# Building a minibinder against a molybdopterin synthase catalytic subunit, swap by swap

The target is the catalytic subunit of molybdopterin synthase from a Verrucomicrobiota bacterium; the sequence used may be one domain of it. The enzyme helps make the molybdenum cofactor. The binder is a 76-residue helical minibinder.

Target sequence: MLFFWEAKLTREPLAPGGPDYRRTEGAVVDFFGVVREFEDDRLIEGIEYEAFESMAERLLAEIAQAAGERYGVSRVILHHRIGFVPAGEPSLFLRVCAERRAAAFRASTEIVEKLKALVPIWKHPVYVAAQVT

Starting binder sequence: DADADADADDFRNVRRRDRIFEGIQELLDEYEADGGSERDKERILKYIKKNKHEMSKSIYKKLKKAVEWVLEEFER

This is the structural model for those sequences.
């Protein structure tokens, strides 16, 4: 079975459609990394994501491709939003489609772990102003 | 007390960051065009270290890790 992958950075809100289910793919895993409203016990409006964009795109692609090949999955879609992401909105979307669930979960876990460890994307919380008068 | 300083630093650091990233990418392009020579690998790593003081520890560590991974994957 051929392996398809798509990895990108975007400044647009992440709005993946539903999976296009296939009869050969018994498992689909969707993961959303969502910006929470607190960082270090302080309320935030969101996170400003900074990236070394050419390197980040390269590494997202290589991580997606390597994990998909290692676990034999059929599809990997990996999108990371950069720029300002409001609290409550996703900054990361990952979809892994595979014949069976073990491969889908293992690839998903590896992709997220390697992304967080290697991809040159940094988050800068935007704190809610402390002044209330 | 830190709010005003953070805003000013963000704008100025963006220009320095972009020049550093551009420099790394140019050196990496040369490394790959040369087939992965040790000389070009050393130039990339020295360039990152030379610019260490222009970035926080967090940025430096991840940038170095990302570049090292790319270099290792090219040599595999």
């Amino acid at each position: 079975m051929l392996f398809f992958w798509e990895a990108k950075l975007t400044r647009e809100p992440l709005a993946p459609g539903g999976p296009d289910y296939r009869r050969t793919e018994g498992a689909v895993v969707d993961f959303f990394g969502v910006v929470r409203e607190f960082e270090d016990d302080r309320l935030i409006e969101g996170i400003e994501y900074e990236a070394f964009e050419s390197m980040a795109e390269r590494l997202l692609a290589e991580i997606a491709q390597a994990a998909g090949e290692r676990y034999g999955v059929s599809r990997v879609i990996l999108h990371h939003r950069i720029g300002f992401v409001p609290a409550g909105e996703p900054s990361l979307f990952l979809r892994v489609c595979a014949e069976r669930r073990a491969a889908a979960f293992r690839a998903s876990t590896e992709i997220v772990e390697k992304l967080k460890a290697l991809v040159p994307i940094w988050k800068h919380p935007v704190y809610v102003a402390a002044q209330v008068t | 007390d830190a709010d005003a300083d953070a805003d000013a630093d963000d704008f100025r650091n963006v220009r320095r960051r972009d020049r550093i990233f551009e420099g790394i990418q140019e050196l990496l392009d040369e490394y790959e065009a040369d087939g992965g020579s040790e000389r070009d690998k050393e130039r990339i790593l020295k360039y990152i270290k030379k610019n260490k003081h222009e970035m926080s520890k967090s940025i430096y560590k991840k940038l170095k890790k990302a570049v090292e991974w790319v270099l290792e994957e090219f040599e595999r």

## The site and the starting contacts

The site on the target combines a helix (Ser54 to Ile63), a second short helical stretch (Leu115 to Leu118), strand residues including Glu48, Glu50 and Trp122, and the loop residues Phe52, Val119 and Pro120. It is greasy in the middle, around Phe52, Met55, Leu59, Leu118 and Trp122, with acids at Glu48, Glu50 and Glu62 and a base at Arg58.

The binder used helices 1 and 3. From helix 1, Arg17 paired with the target's Glu50, Phe21 and Ile24 packed on Phe52, Gln25 hydrogen-bonded to Ser54, and Glu32 paired with Arg58. From helix 3, Ile59, Lys62, Leu63, Ala66, Trp69 and Val70 covered the greasy centre. Every structure and every outcome below comes out of a prediction model; nobody has tested any of it at the bench.

## The charged edge and the Leu59 face

The first trial was R17F/E32H/A66Q. On helix 1, Arg17 packed on and paired with the target's Glu50, and Glu32 paired with its Arg58; on helix 3, the small Ala66 sat against Pro120. Upon R17F/E32H/A66Q, the complex was predicted to form far less readily, so the start remained the current lead. The model didn't settle on a trustworthy pose, so there are no new contacts to read. Losing two opposite-charge pairs at once is a plausible reason, but the three swaps can't be separated.

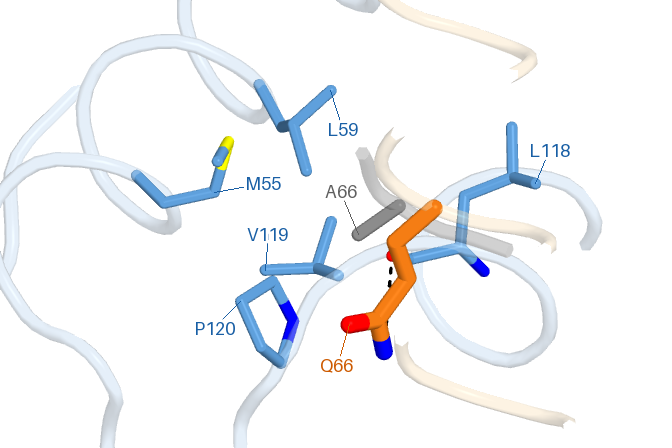
Close-up of A66Q with the target's Met55, Leu59, Leu118, Val119 and Pro120; the old side chain is gray, the new one orange and the target's residues blue. Dashes in these pictures mark polar contacts in a single prediction; a bond that most other predictions lack is treated as absent in the text.

The next trial, L63M/K65Q/A66V, stayed on helix 3. Leu63 packed on the target's Phe52, Lys65 only grazed Ala117 and Leu118, and Ala66 touched Pro120. Due to L63M/K65Q/A66V, the interaction was predicted to be essentially undisturbed, and the swaps weren't kept. Met63 lost steady contact and Gln65 still only grazed the same residues, while Val66 packed on Leu59 and Leu118. The binder also shifted: Arg17 moved from Glu50 to Trp122, and Ile59 let go of Trp122. Contacts gained and lost may simply have cancelled out.

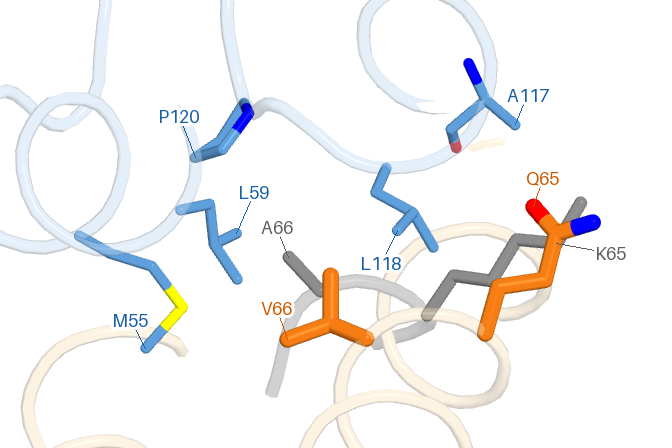
Close-up of A66V and K65Q with the target's Met55, Leu59, Ala117, Leu118 and Pro120.

Then came V14R/R39A/V70F. Val14 on helix 1 and Arg39 on helix 2 had no steady contact with the target, while Val70 on helix 3 packed on Met55 and Leu59. If the binder underwent V14R/R39A/V70F, its complex with the target was predicted to form far more readily, and this became the current lead. Arg14 now paired with the target's Glu48 and packed on Glu48 and Glu50. Phe70 packed on Met55 and Arg58, and Ala39 still touched nothing. Placing a positive charge beside two acids is the likeliest help, although the larger Phe70 arrived in the same trial and may share the credit.

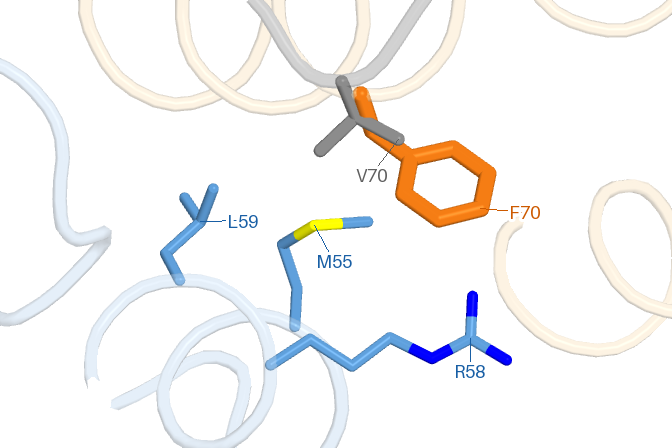
Close-up of V70F with the target's Met55, Arg58 and Leu59.

## Helix 1 over Phe52 and Ser54

With Arg14 and Phe70 in place, R14K/F21L/Q25E was tried on helix 1. Arg14 held Glu48 and Glu50, Phe21 packed on the target's Ala51, Phe52 and Trp122, and Gln25 packed on Phe52 and Ser54 with a hydrogen bond to Ser54. Upon R14K/F21L/Q25E, the complex was predicted to form far less readily, and the current lead stood. Lys14 lost steady contact and Leu21 kept only Phe52, while Glu25 kept all of glutamine's contacts. The thinner contact at positions 14 and 21 probably hurt, though an added negative charge at 25 could have contributed.

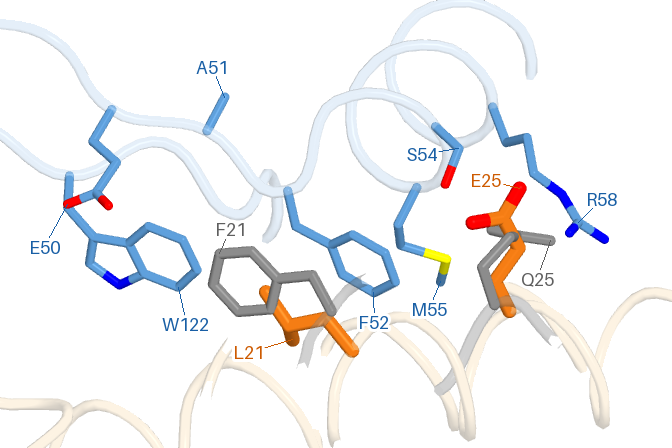
Close-up of F21L and Q25E with the target's Glu50, Ala51, Phe52, Ser54, Met55, Arg58 and Trp122.

R17L/F21W/E32N followed. Arg17 paired with the target's Glu50, Phe21 sat on Ala51, Phe52 and Trp122, and Glu32 paired with Arg58. Due to R17L/F21W/E32N, the interaction was predicted to be heavily undermined, and the swaps were dropped. Leu17 merely brushed Phe52 and Asn32 touched nothing steadily. Trp21 reached Phe52, Ser54, Met55 and Arg58 and hydrogen-bonded to Ser54, but the pose shifted and Arg14 lost its pairing with Glu48. The likely cost was charge: the new tryptophan contacts came alongside the loss of several salt bridges.

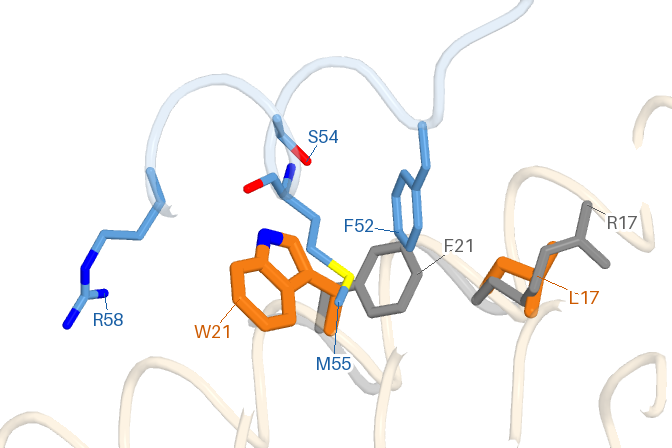
Close-up of F21W and R17L, with the old binder laid onto the new pose, beside the target's Phe52, Ser54, Met55 and Arg58.

D3H/R17K/L63F paired helix 1 swaps with one on helix 3. Asp3 had no steady contact, Arg17 paired with the target's Glu50, and Leu63 packed on Phe52 and Trp122. If the binder underwent D3H/R17K/L63F, its complex with the target was predicted to form far less readily, so the current lead carried on. His3 still touched nothing, and Lys17 kept the salt bridge to Glu50. Phe63 held Phe52 but lost Trp122, and Arg14 let go of both Glu48 and Glu50. The lost acid contacts at Arg14 fit the drop, but no single swap can be blamed.

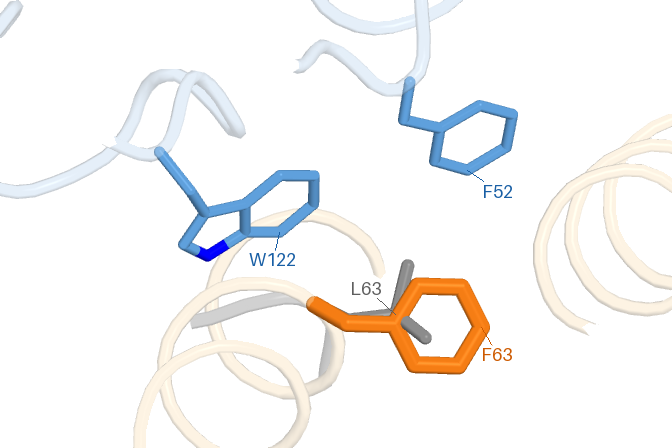
Close-up of L63F with the target's Phe52 and Trp122.

Q25D/I59D/A66V came next. Gln25 packed on Phe52 and Ser54 and hydrogen-bonded to Ser54; on helix 3, Ile59 packed on the target's Trp122 and Ala66 on Pro120. Upon Q25D/I59D/A66V, the complex was predicted to form far less readily, and none of the three was kept. Asp25 touched only Met55, Asp59 made a hydrogen bond to Trp122, and Val66 packed on Met55, Leu59 and Leu118. The pose shifted, and Arg14 traded its acids for a hydrogen bond to His124. Putting charged aspartates where the surface is largely greasy is the probable fault.

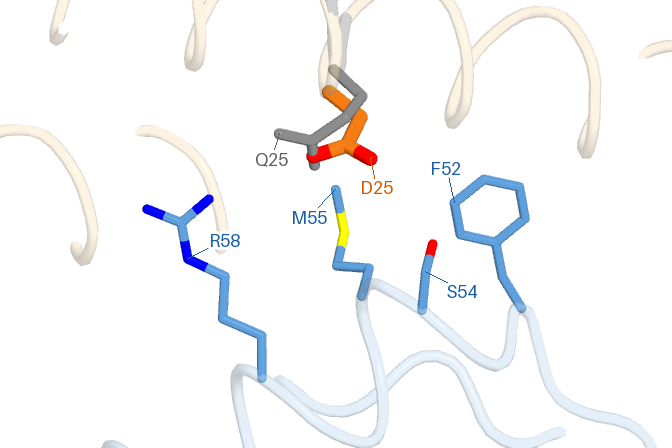
Close-up of Q25D, with the old binder laid onto the new pose, beside the target's Phe52, Ser54, Met55 and Arg58.

Q25L tested the glutamine position on its own, against the same packing on Phe52 and Ser54 and the same hydrogen bond to Ser54. Due to Q25L, the interaction was predicted to be heavily undermined, and Gln25 stayed. Leu25 packed on Phe52 but had nothing for Ser54. Nearby, Phe21 lost Ala51, Ile24 lost Phe52, and Arg14 lost its pairing with Glu48. Leucine's side chain can't hydrogen-bond, which probably matters next to the polar Ser54.

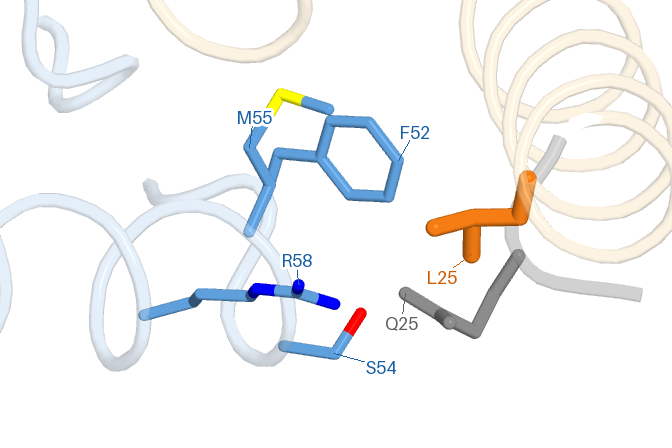
Close-up of Q25L with the target's Phe52, Ser54, Met55 and Arg58.

## Helix 3 over Lys116 to His124

K62I was another lone swap. Lys62, on helix 3, hydrogen-bonded to the target's backbone at Lys116 and Val119 and packed on Val119, Pro120 and Trp122. If the binder underwent K62I, its complex with the target was predicted to form far less readily, so lysine remained in the current lead. Ile62 still packed on Pro120 and Trp122, but the backbone hydrogen bonds were gone, as isoleucine has no polar group to make them. That loss is the likely reason.

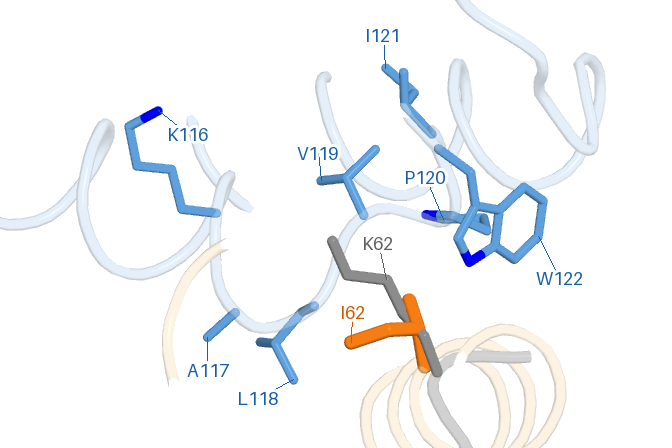
Close-up of K62I with the target's Lys116, Ala117, Leu118, Val119, Pro120, Ile121 and Trp122.

R14H/F21A/I59R then touched both helices. Arg14 held Glu48 and Glu50, Phe21 covered Ala51, Phe52 and Trp122, and Ile59 packed on Trp122. Upon R14H/F21A/I59R, the complex was predicted to form far less readily, and the current lead was untouched. His14 lost steady contact and Ala21 kept only Phe52. Arg59 did well on paper, pairing with the target's Glu50, packing on Trp122 and hydrogen-bonding to His124. Those gains evidently didn't offset the rest; shrinking the aromatic at 21 is a likely part of the cost.

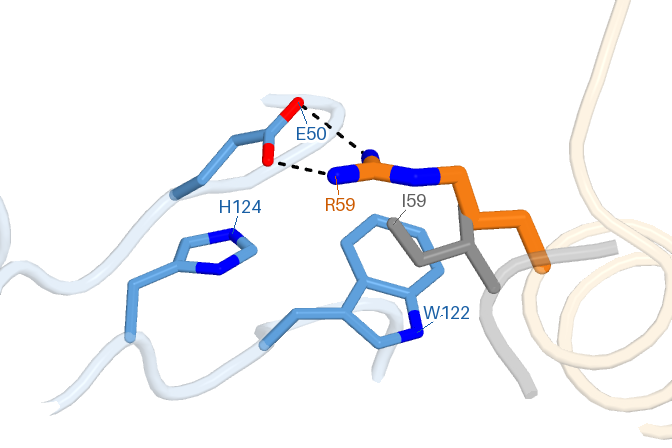
Close-up of I59R with the target's Glu50, Trp122 and His124.

## From Ser54 along to Glu62

Q25Y returned to the glutamine on helix 1, which packed on the target's Phe52 and Ser54 and hydrogen-bonded to Ser54. Due to Q25Y, the interaction was predicted to be undermined, and glutamine was retained. Tyr25 packed on Phe52, Ser54 and also Met55, but the hydrogen bond to Ser54 was lost and Phe21 dropped Ala51. Extra aromatic surface apparently didn't pay for the missing polar contact.

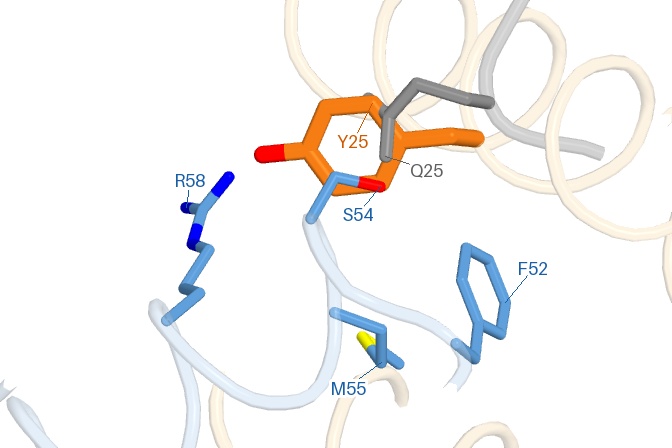
Close-up of Q25Y with the target's Phe52, Ser54, Met55 and Arg58.

E73I sat near the end of helix 3, where Glu73 had no steady contact with the target. If the binder underwent E73I, its complex with the target was predicted to form more readily, and Ile73 joined the current lead. It packed on the target's Glu62. Elsewhere, Lys62 added a hydrogen bond to the backbone of Ile121, Trp69 reached Ile63, and Phe70 reached Leu59. Removing a negative charge close to an acid is the likely benefit.

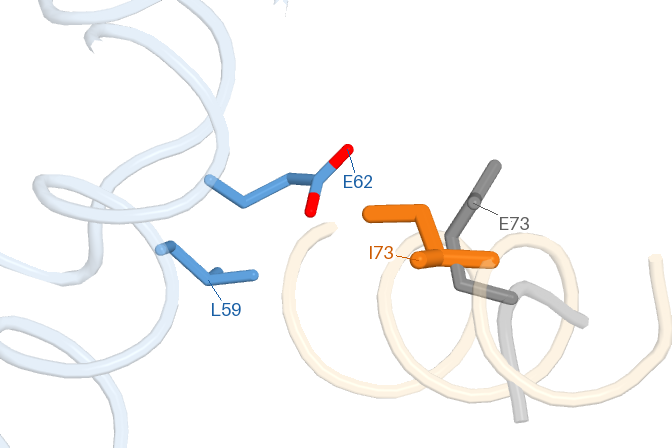
Close-up of E73I with the target's Leu59 and Glu62.

L28V/S58R/W69Y built on that. Leu28 on helix 1 grazed Met55, Ser58 on helix 3 grazed Trp122, and Trp69 packed on Leu59, Glu62, Ile63 and Leu118. Upon L28V/S58R/W69Y, the complex was predicted to form more readily, and all three swaps were carried forward. Arg58 of the binder hydrogen-bonded to the target's backbone at Lys123. Val28 still only grazed the target, and Tyr69 kept Leu59 and Leu118 but gave up Glu62 and Ile63. The new polar contact from Arg58 is the clearest candidate, but the trial doesn't isolate it.

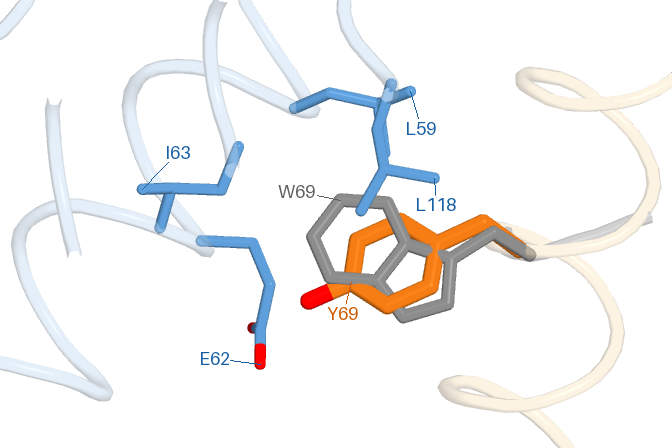
Close-up of W69Y with the target's Leu59, Glu62, Ile63 and Leu118.

R17I/R58K/F70Y came after. Arg17 packed on and paired with the target's Glu50, the binder's Arg58 hydrogen-bonded to the backbone of Lys123, and Phe70 packed on Met55 and the target's Arg58. Due to R17I/R58K/F70Y, the interaction was predicted to be undermined, and the current lead was kept. Ile17 barely reached Glu50, and Lys58 packed on Trp122 without the backbone hydrogen bond. Tyr70 kept its neighbours and added Leu59, while Tyr69 gained a hydrogen bond to Glu62. Loss of the charge pair at 17 is a reasonable suspect.

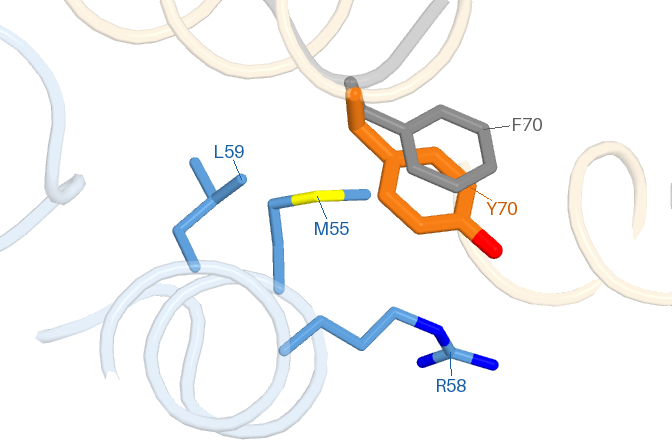
Close-up of F70Y with the target's Met55, Arg58 and Leu59.

## Lysine 62 and its neighbours

R17F/K62F/K65I put greasy side chains at three basic positions. Arg17 paired with the target's Glu50, Lys62 hydrogen-bonded to the backbone of Lys116, Val119 and Ile121 while packing on Trp122, and Lys65 packed on Leu118. If the binder underwent R17F/K62F/K65I, its complex with the target was predicted to form far less readily, and the swaps were discarded. Phe62 packed broadly, from Ala117 through Pro120 and on Trp122, yet made no hydrogen bonds. Phe17 and Ile65 made only glancing contact. Greasy contact probably couldn't replace the lost polar and charged ones.

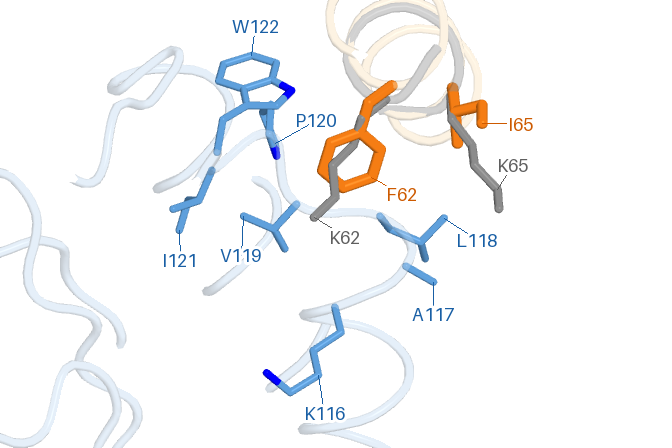
Close-up of K62F and K65I with the target's Lys116, Ala117, Leu118, Val119, Pro120, Ile121 and Trp122.

I59L/K62Q/K65R was milder on its face. Ile59 packed on Trp122, Lys62 held the same three backbone positions and Trp122, and Lys65 packed on Leu118. Upon I59L/K62Q/K65R, the complex was predicted to form far less readily, so the current lead persisted. Leu59 and Arg65 kept their packing. Gln62 packed on and hydrogen-bonded to Trp122 but lost all three backbone partners, and the binder's Arg58 lost its own at Lys123. Glutamine is shorter than lysine and uncharged, which may be why it fell short.

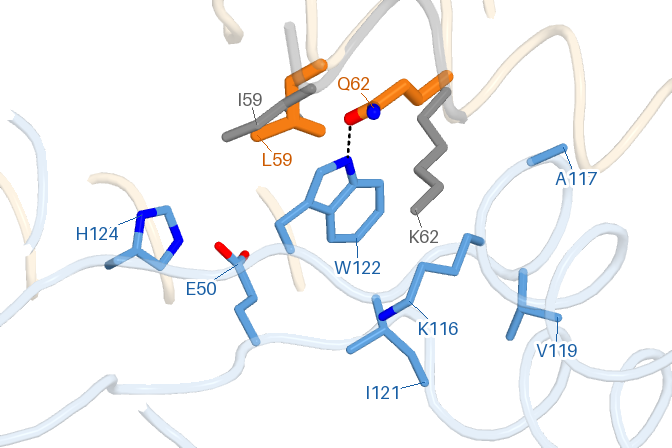
Close-up of K62Q and I59L with the target's Glu50, Lys116, Ala117, Val119, Ile121, Trp122 and His124.

A66F enlarged the alanine on helix 3 that rested on Pro120. Due to A66F, the interaction was predicted to be undermined, and Ala66 stayed. Phe66 packed on Phe52, Met55, Leu59 and Pro120, and Tyr69 gained a hydrogen bond to Glu62, while Gln25 lost its packing on Ser54. The contacts don't really explain the drop; phenylalanine's bulk may be awkward there.

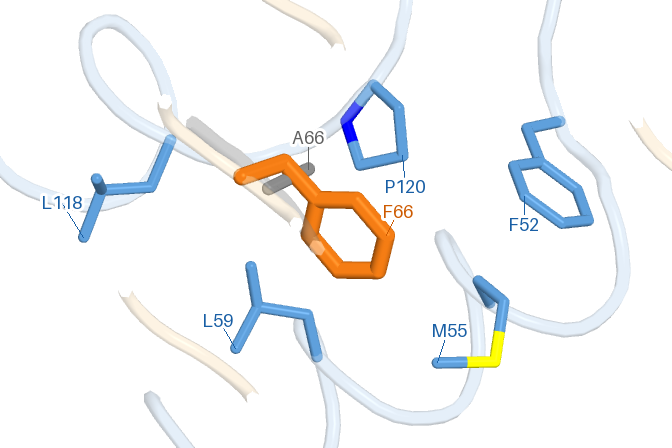
Close-up of A66F with the target's Phe52, Met55, Leu59, Leu118 and Pro120.

F21L/A66V/F70E spanned both helices. Phe21 packed on Ala51, Phe52 and Trp122, Ala66 on Pro120, and Phe70 on Met55 and the target's Arg58. If the binder underwent F21L/A66V/F70E, its complex with the target was predicted to form far less readily, and the current lead was unchanged. Leu21 kept only Phe52. Val66 added Met55 and Leu59, and Glu70 paired with Arg58 while still packing on Met55. Arg14 and Arg17 both lost their packing on Glu50. The loss of two aromatic side chains probably outweighed the new salt bridge.

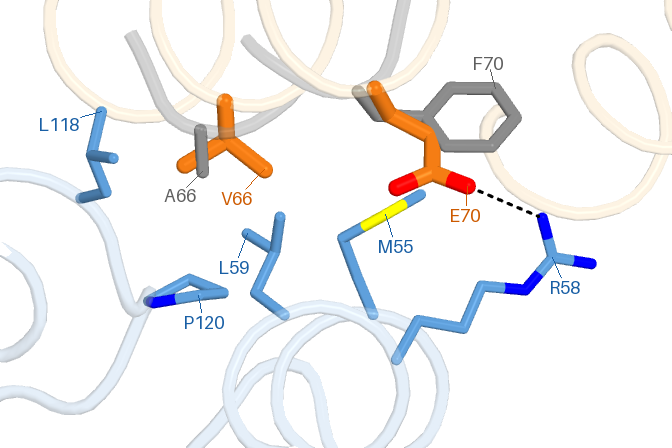
Close-up of A66V and F70E with the target's Met55, Arg58, Leu59, Leu118 and Pro120.

## The best design and what this target wants

The best design was therefore the start plus V14R/R39A/V70F, E73I and L28V/S58R/W69Y, and it was predicted to bind far better than the start.

Final binder sequence: DADADADADDFRNRRRRDRIFEGIQELVDEYEADGGSEADKERILKYIKKNKHEMSKRIYKKLKKAVEYFLEIFER

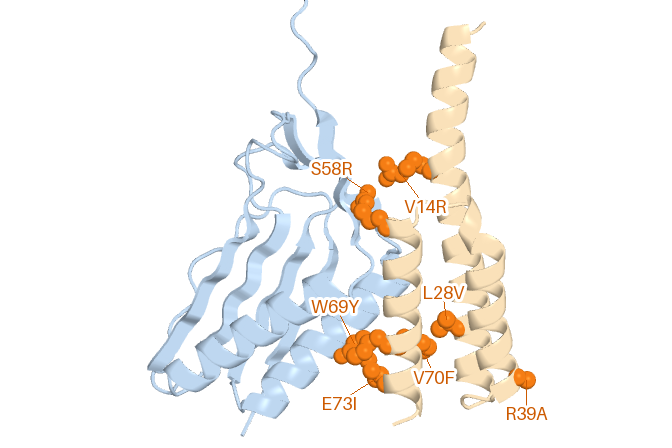
The whole final complex, with the target pale blue, the binder pale orange and the side chains that differ from the start shown as orange spheres.

On helix 1, the predictions favor arginine at 14 and 17, facing the target's Glu48 and Glu50. Lysine and histidine at 14 lost contact, and greasy residues at 17 always came with a weaker prediction. Lysine at 17 kept its salt bridge in a trial that still fell, so the case for arginine there is suggestive. Position 21 favors phenylalanine over Phe52 and Trp122; leucine, alanine and tryptophan all appeared in poorer trials, though never alone. Position 25 favors glutamine, and here the evidence is cleaner, because leucine and tyrosine each failed to match it as single swaps. Glutamate at 32, paired with the target's Arg58, also looks worth keeping.

On helix 3, position 62 wants lysine, which can both hydrogen-bond to the target's backbone and lie against Trp122. Isoleucine alone was much worse, and phenylalanine and glutamine fared no better in company. Position 59 suits a greasy residue against Trp122, with the charged alternatives tried only in combinations. Position 66 favors a small side chain: phenylalanine alone was worse, and valine gave no clear benefit. Position 70 favors an aromatic, and 73 favors isoleucine over glutamate beside Glu62. Arginine at 58 and tyrosine at 69 came in together, so their separate worth is open.

What to avoid, as far as these predictions go, is trading the charged and polar contacts at the edges for more grease. Several swaps gained packing and still lost ground.